# Varying a nanobody against an ArsR-type protein

The target is an HTH arsR-type domain-containing protein.

Target sequence: MIDKCDISSVDEQTAGRVASLFESLSDPTRVRIISALVAGEVNVGDLVQAMGLSKSAISHQLRGLRDKRVIRARKKGRKVFISLDDEHISELFKRGLDHVCHE

Starting nanobody, numbered sequentially along the chain: ELQLVESGGGLVQAGGSLTVSCAASGFTLGIDTMGWSRQAPGKERELVAYINSEGEANYEDTVKGRFTISRDNAKNTLYLQMNSLKPEDTAMYYCARRVLGIGLRIYWGQGTQVTVSG

A model of the two together, with the target as the first chain:
């Protein structure tokens, strides 16, 4: 994560990074993963079960989200927990949800 | 008012079979992914099986081929048929409803004990 951006101009590299963030929200499966994490850290096993998809399908999506710094992971014993990388991702999701629900 | 009530547990000999049930009230079973987890004494609760809204079942490797998850929407009941039971299957079996909304919520039943002797 870059600590500073020059918001007085949006250069091509910064525009690309913002576009990549929005791409994380351009798929229903990824949106549902992000929605699950808005209230806090979640065990990956619980997420897989809640999604009702195969473990491999969810793991693939999680890897992509980690590579984009949308989520982070930590281990505790044999369990893996995931969370949103920062509160801005949560706010972005909530604004999108508010827009489509129109209330 | 949301409730999950497990039943059908008991003592069974190794190699035997047993079916546990989960009666749901306060919501329509089949809308969310439903599942079974188990917890042996001194161990963490672990996934056993789950079934999604489309009826597709998934199983942990240690039970695949021996256990079958199913549901009866008319009775609003989830089932776990356990065959070829082993002593290591001894555990408290919990029904769970995982609801994907803003955040993930998990509703657990109180559990039913399955004890496999031999």

All structures and outcomes here come from comparing computer predictions, and none has been measured.

## CDR2 and the glycines of CDR3

The first variant changes the binder's Tyr50 to Trp, and computed binding stays about level. This CDR2 tyrosine rests against the target's Gln49 and Gly52 and hydrogen bonds to the backbone of Leu53. Tryptophan does the same while also reaching Val48 and Lys55. Elsewhere, binder Ile102 picks up target Phe93, but binder Glu44 loses its salt bridge to Lys79, so the changes may cancel. The parent sequence, meaning the best design so far, remains the starting one.

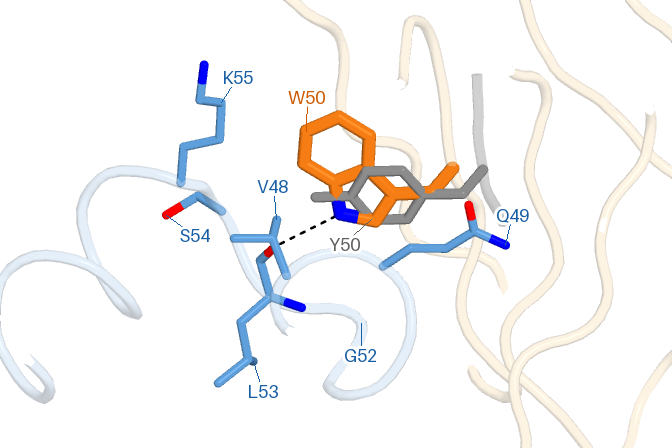
Tyr50 to Trp, with the old side chain in gray, the new one in orange and target residues, including Gln49, Leu53 and Lys55, in blue. Only one of the repeated predictions is pictured each time, with dashes for its possible hydrogen bonds; the text counts only contacts that most of the models share.

Pairing Tyr50 to Phe with Asn52 to Asp sends computed binding far down. Phenylalanine lacks the hydroxyl that bonds to target Leu53, and aspartate cannot donate a hydrogen bond to the backbone of target Gly52 as asparagine can. Either loss could matter, but there is no reliable model of the complex to check.

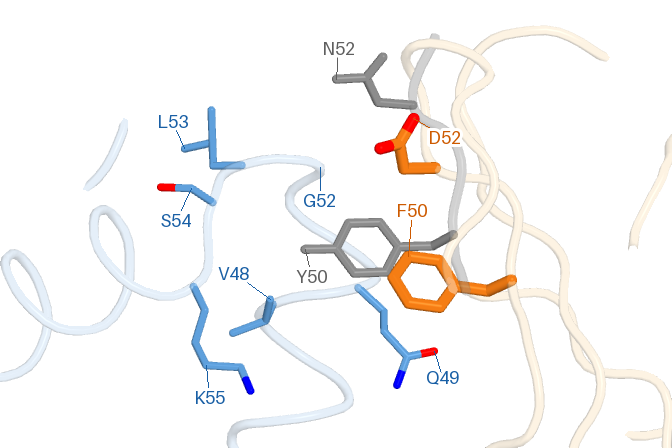
Tyr50 to Phe and Asn52 to Asp, beside target Gln49, Gly52 and Leu53.

In CDR3, Gly101 to Asp lowers computed binding. The glycine's backbone hydrogen bonds to Ser35 in a target helix. Where the aspartate ends up is uncertain, though a side chain may restrict the loop's shape.

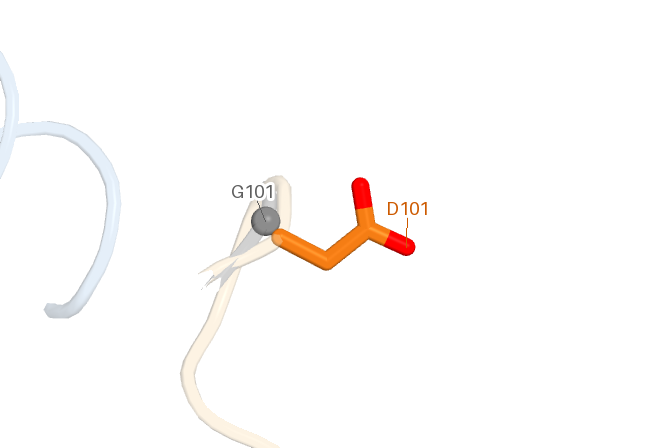
Gly101 to Asp, with no target residue near enough to draw.

With Gly103 to Tyr, computed binding drops sharply. This glycine also bonds to target Ser35, backbone to backbone. The variant cannot be placed with confidence, but such a close approach probably leaves little room for a ring.

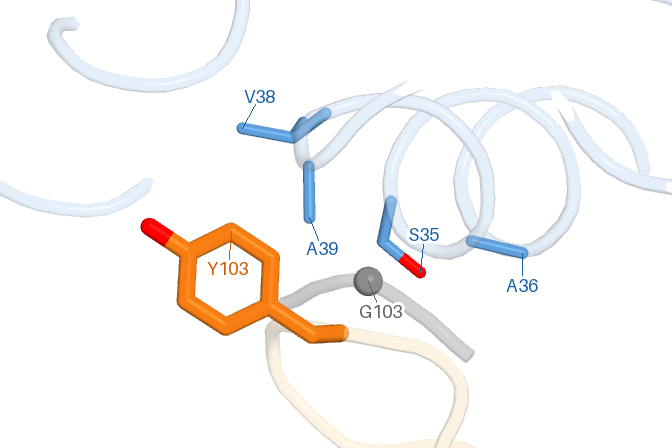
Gly103 to Tyr, near target Ser35, Ala36, Val38 and Ala39.

Back in CDR2, Asn52 to Val makes little difference to computed binding and is not kept. Valine still touches target Gly52 but gives up the hydrogen bond to it. Binder Thr33 meanwhile gains one to the backbone of target Gln49, which may compensate.

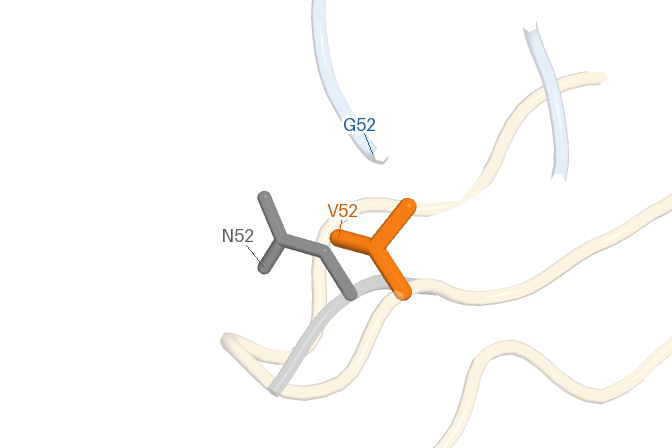
Binder Asn52 to Val, next to target Gly52.

Computed binding falls steeply when Tyr50 changes to Leu. No dependable structure results, but leucine offers neither a flat ring to lay against target Gln49 and Gly52 nor a donor for the Leu53 backbone.

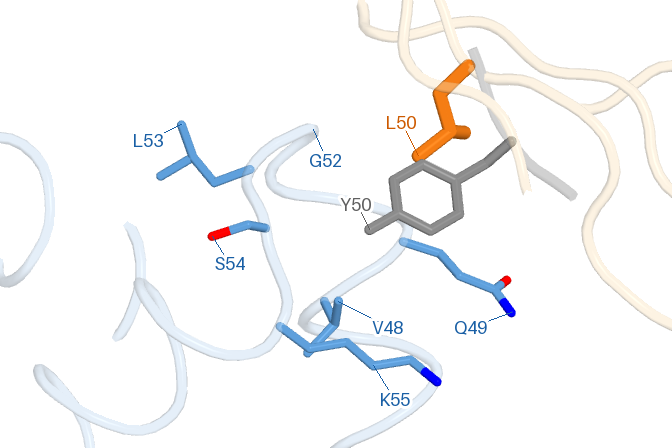
Tyr50 to Leu, facing target Gln49, Gly52 and Leu53.

Thr33 to Glu together with Tyr50 to Arg also takes computed binding far down. Thr33, in CDR1, only grazes the target from Gln49 to Gly52. Two long, charged side chains may suit this uncharged stretch poorly, and the tyrosine ring is gone too. Their positions are unresolved, and their effects cannot be separated.

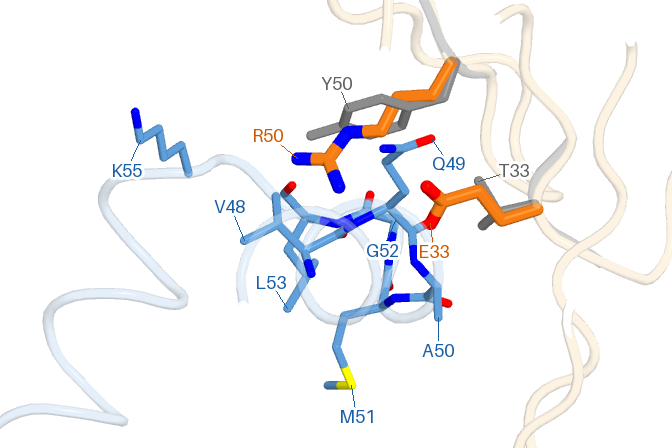
Thr33 to Glu and Tyr50 to Arg, laid onto the parent's pose near target Gln49, Ala50 and Gly52.

Changing Gly101 to Thr brings computed binding down. The model is too uncertain to show whether the bond to target Ser35 survives. Since threonine is neutral, charge alone is unlikely to be the trouble at this position.

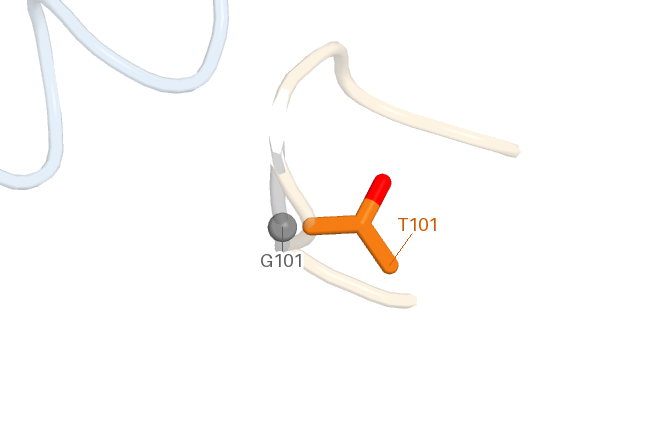
Gly101 to Thr, with no target residue within drawing range.

Tyr50 to Ala reduces computed binding. A methyl group presumably cannot replace the ring's contacts with target Gln49, Gly52 and Leu53. Without a trustworthy structure, it is unclear why alanine costs less than leucine.

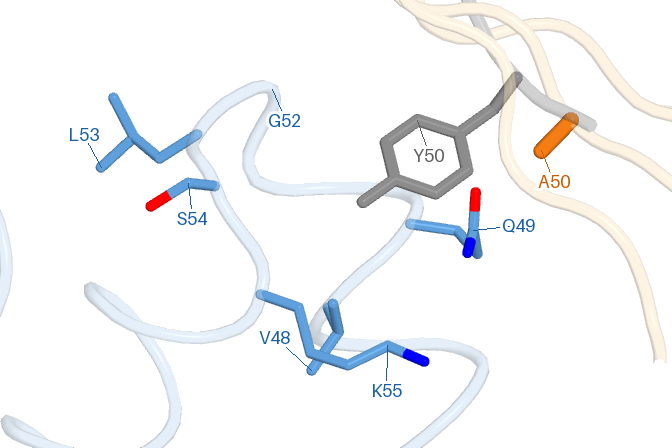
Tyr50 to Ala, opposite target Gln49, Gly52 and Leu53.

For Gly101 to His, computed binding goes down, and the loop's placement by target Ser35 is again in doubt. Acidic, branched and aromatic replacements all fare worse, suggesting that glycine's backbone freedom is what counts.

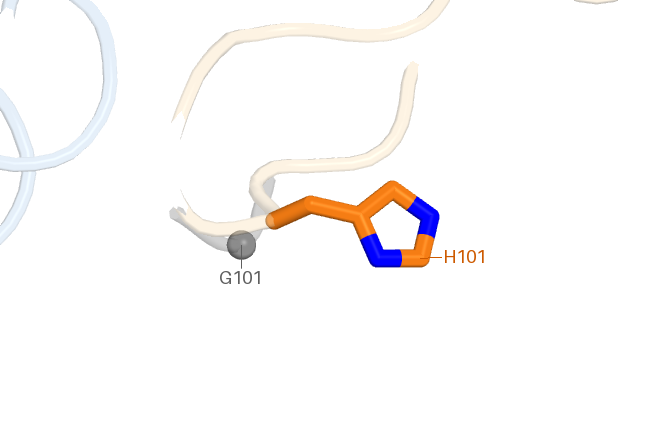
Gly101 to His, with no target residue close enough to appear.

## The hydrophobic side of CDR3 and its neighbors

The next variant combines Thr28 to Ile with Ile102 to Val, and computed binding declines. Thr28 in CDR1 has no lasting contact with the target, whereas Ile102 sits against target Val38 and Leu97. Shorter valine may fill that nonpolar patch less well, but the geometry is uncertain and neither mutation is tested alone.

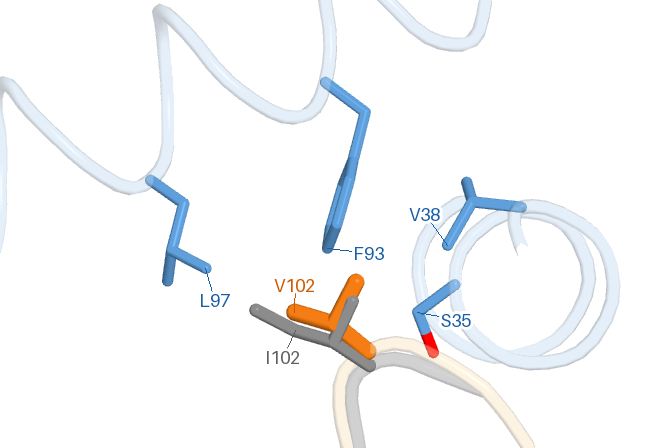
Ile102 to Val, among target Ser35, Val38, Phe93 and Leu97.

Thr33 to Asp plus Gly103 to Asn produces a large fall in computed binding. The first puts a charge where threonine skims target Gln49 to Gly52, and the second adds a side chain where the backbone meets target Ser35. Either could be responsible, and the prediction settles on no clear arrangement.

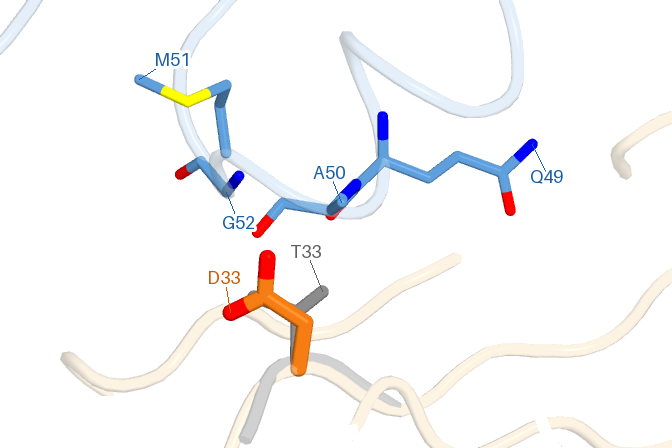
Thr33 to Asp, overlaid on the parent's pose beside target Gln49, Ala50, Met51 and Gly52.

When Asn52 to Pro accompanies Leu104 to Tyr, computed binding plunges. Leu104 nestles among target Ala36, Val42 and Ala50 and makes a backbone hydrogen bond with Ala36. Tyrosine may be too large there, while proline may distort CDR2 beside target Gly52. No credible structure is available to distinguish these ideas.

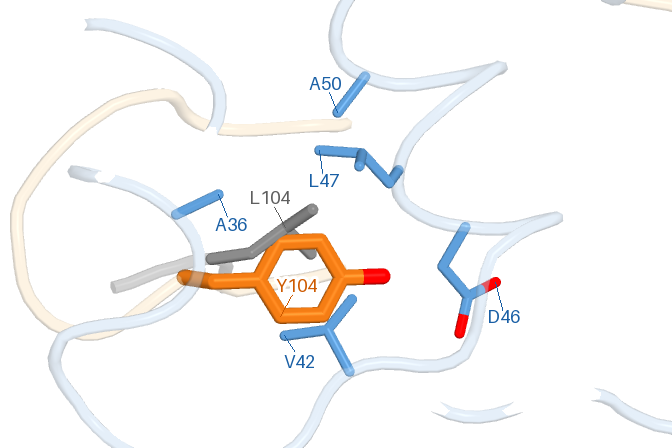
Leu104 to Tyr, placed on the parent's pose near target Ala36, Val42, Asp46 and Ala50.

Leu100 to Trp drives computed binding far down. The leucine fits between target Arg32, Ala36 and Met51, where two helices lie side by side. Tryptophan's placement is unresolved, but its double ring is plausibly too bulky for the space.

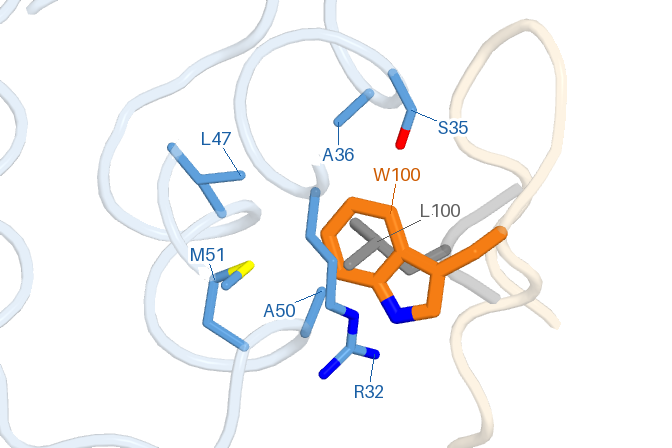
Leu100 to Trp, surrounded by target Arg32, Ala36, Ala50 and Met51.

Leu100 to Ile raises computed binding. Isoleucine keeps the contacts with target Arg32, Ala36 and Met51 and adds Ala50, while binder Ile102 now reaches target Phe93. The two side chains are the same size, but isoleucine branches closer to the backbone, so the gain probably comes from shape. Ile100 joins the parent sequence.

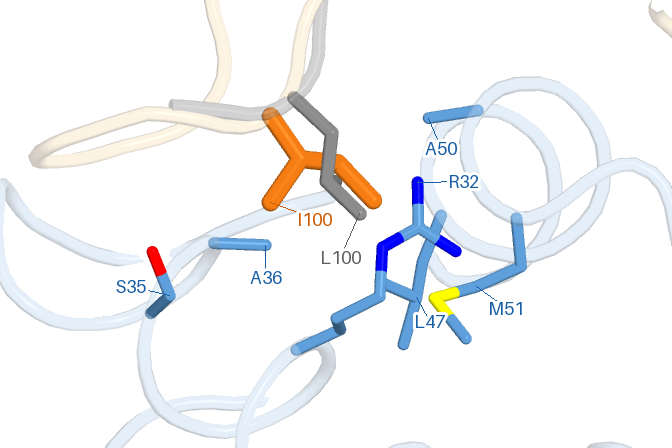
Leu100 to Ile, surrounded by target Arg32, Ala36, Ala50 and Met51.

## Around the target's Gln49 and Ser35

With Thr33 to Ser and Tyr50 to Trp together, computed binding goes up. In the current parent, Thr33 leans on target Gln49 and Gly52. Serine instead hydrogen bonds to the Gln49 backbone and touches Ala50. Tryptophan retains the tyrosine's contacts and adds target Lys55, and binder Leu104 trades target Ala50 for Asp46.

Tryptophan alone makes little difference in the starting design, so the gain may reflect the smaller serine or the way the mutations combine with each other and with Ile100. Both are carried forward.

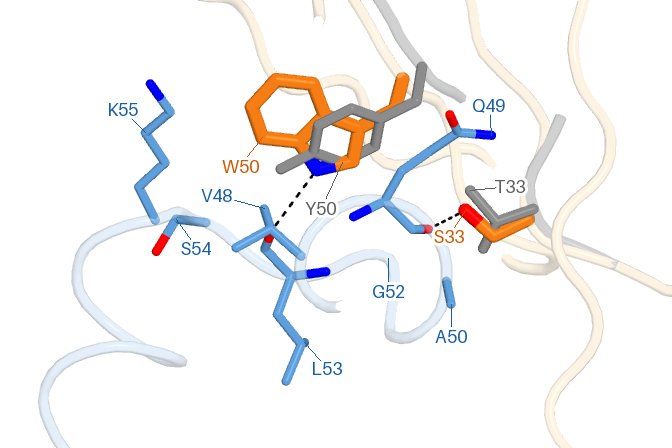
Thr33 to Ser and Tyr50 to Trp, against target Gln49, Ala50, Leu53 and Lys55.

In CDR3, Arg98 to Ser moves computed binding up. Arginine lies along target Asp46, Gln49 and Ala50, forming a salt bridge with Asp46 and a hydrogen bond to Gln49. Serine loses the bridge but still bonds to Gln49 and touches Ala50, and binder Leu104 regains its contact with target Ala50. The bridge may have been worth little, since pairing charges means stripping water from them and immobilizing a long side chain. Ser98 enters the parent sequence.

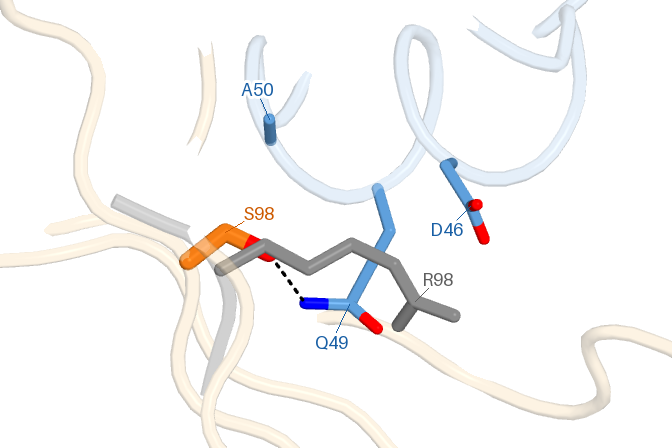
Arg98 to Ser, beside target Asp46, Gln49 and Ala50.

Gly101 to Tyr lowers computed binding, so glycine stays. The backbone hydrogen bond to target Ser35 is present both before and after, leaving the drop unexplained by contacts. Strain in the loop would fit this result and the other replacements here.

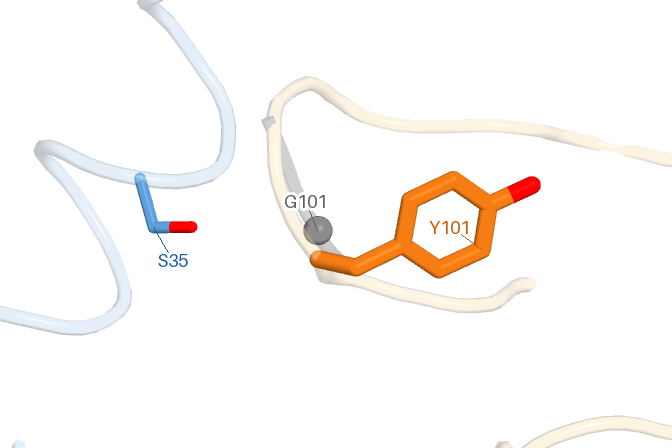
Gly101 to Tyr, next to target Ser35.

After Ser98 to Tyr, computed binding is essentially unchanged. Tyrosine keeps the hydrogen bond to target Gln49 and spreads across Asp46, Gln49 and Ala50. In the binder's framework, Ser37 and the backbone of Trp36 gain hydrogen bonds to target Gln49, and Leu47 meets target Gly45. These extra contacts bring no clear predicted benefit, and the parent sequence keeps serine.

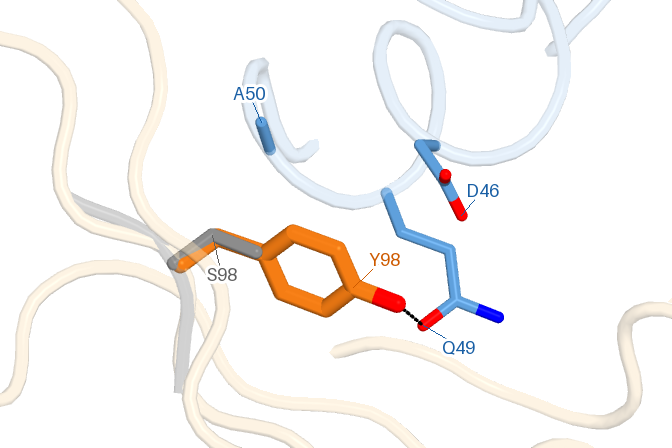
Ser98 to Tyr, beside target Asp46, Gln49 and Ala50.

## The whole interface

The best design overall carries Thr33 to Ser, Tyr50 to Trp, Arg98 to Ser and Leu100 to Ile, and its computed binding is far above that of the start.

Final sequence: ELQLVESGGGLVQAGGSLTVSCAASGFTLGIDSMGWSRQAPGKERELVAWINSEGEANYEDTVKGRFTISRDNAKNTLYLQMNSLKPEDTAMYYCARSVIGIGLRIYWGQGTQVTVSG

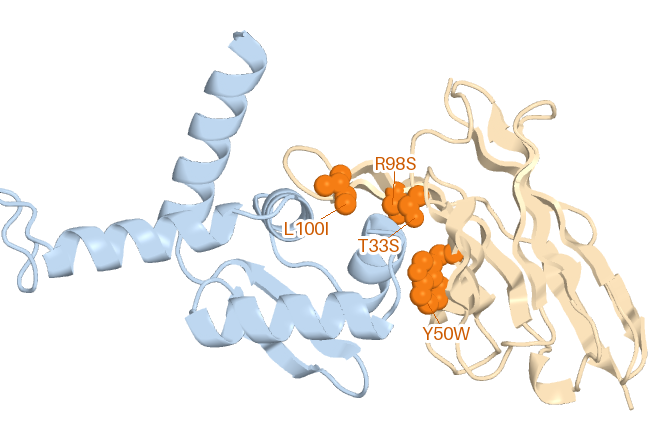
The final complex, with the target in pale blue, the binder in pale orange and the side chains that differ from the start as orange spheres.

The predictions favor a CDR3 that alternates aliphatic side chains with glycines. Ile100 fits against target Arg32, Ser35, Ala36, Ala50 and Met51. Ile102 covers target Val38, Phe93 and Leu97, and Leu104 lies on target Ala36, Val42, Asp46 and Ala50. Backbone hydrogen bonds from Gly101, Gly103 and Leu104 tie this loop to the target's Ser35 and Ala36.

Around target Gln49, they favor an aromatic hydrogen bond donor at binder position 50, either tyrosine or tryptophan, to reach the Leu53 backbone. The best design pairs tryptophan with a small, polar serine at 33. At 98, an uncharged partner for target Gln49 is preferred to arginine, while binder position 52 accepts asparagine or valine. At the edge, framework Glu60 forms a salt bridge with target Lys55.

The models argue against replacing Gly101 or Gly103, putting a bulky tryptophan at 100, or removing the ring at 50. Acidic residues at 33 or 52, valine at 102 and tyrosine at 104 also look unfavorable, though each appears only alongside a second mutation. Overall, the predictions favor close fit and hydrogen bonds to the target's backbone over simply adding contacts.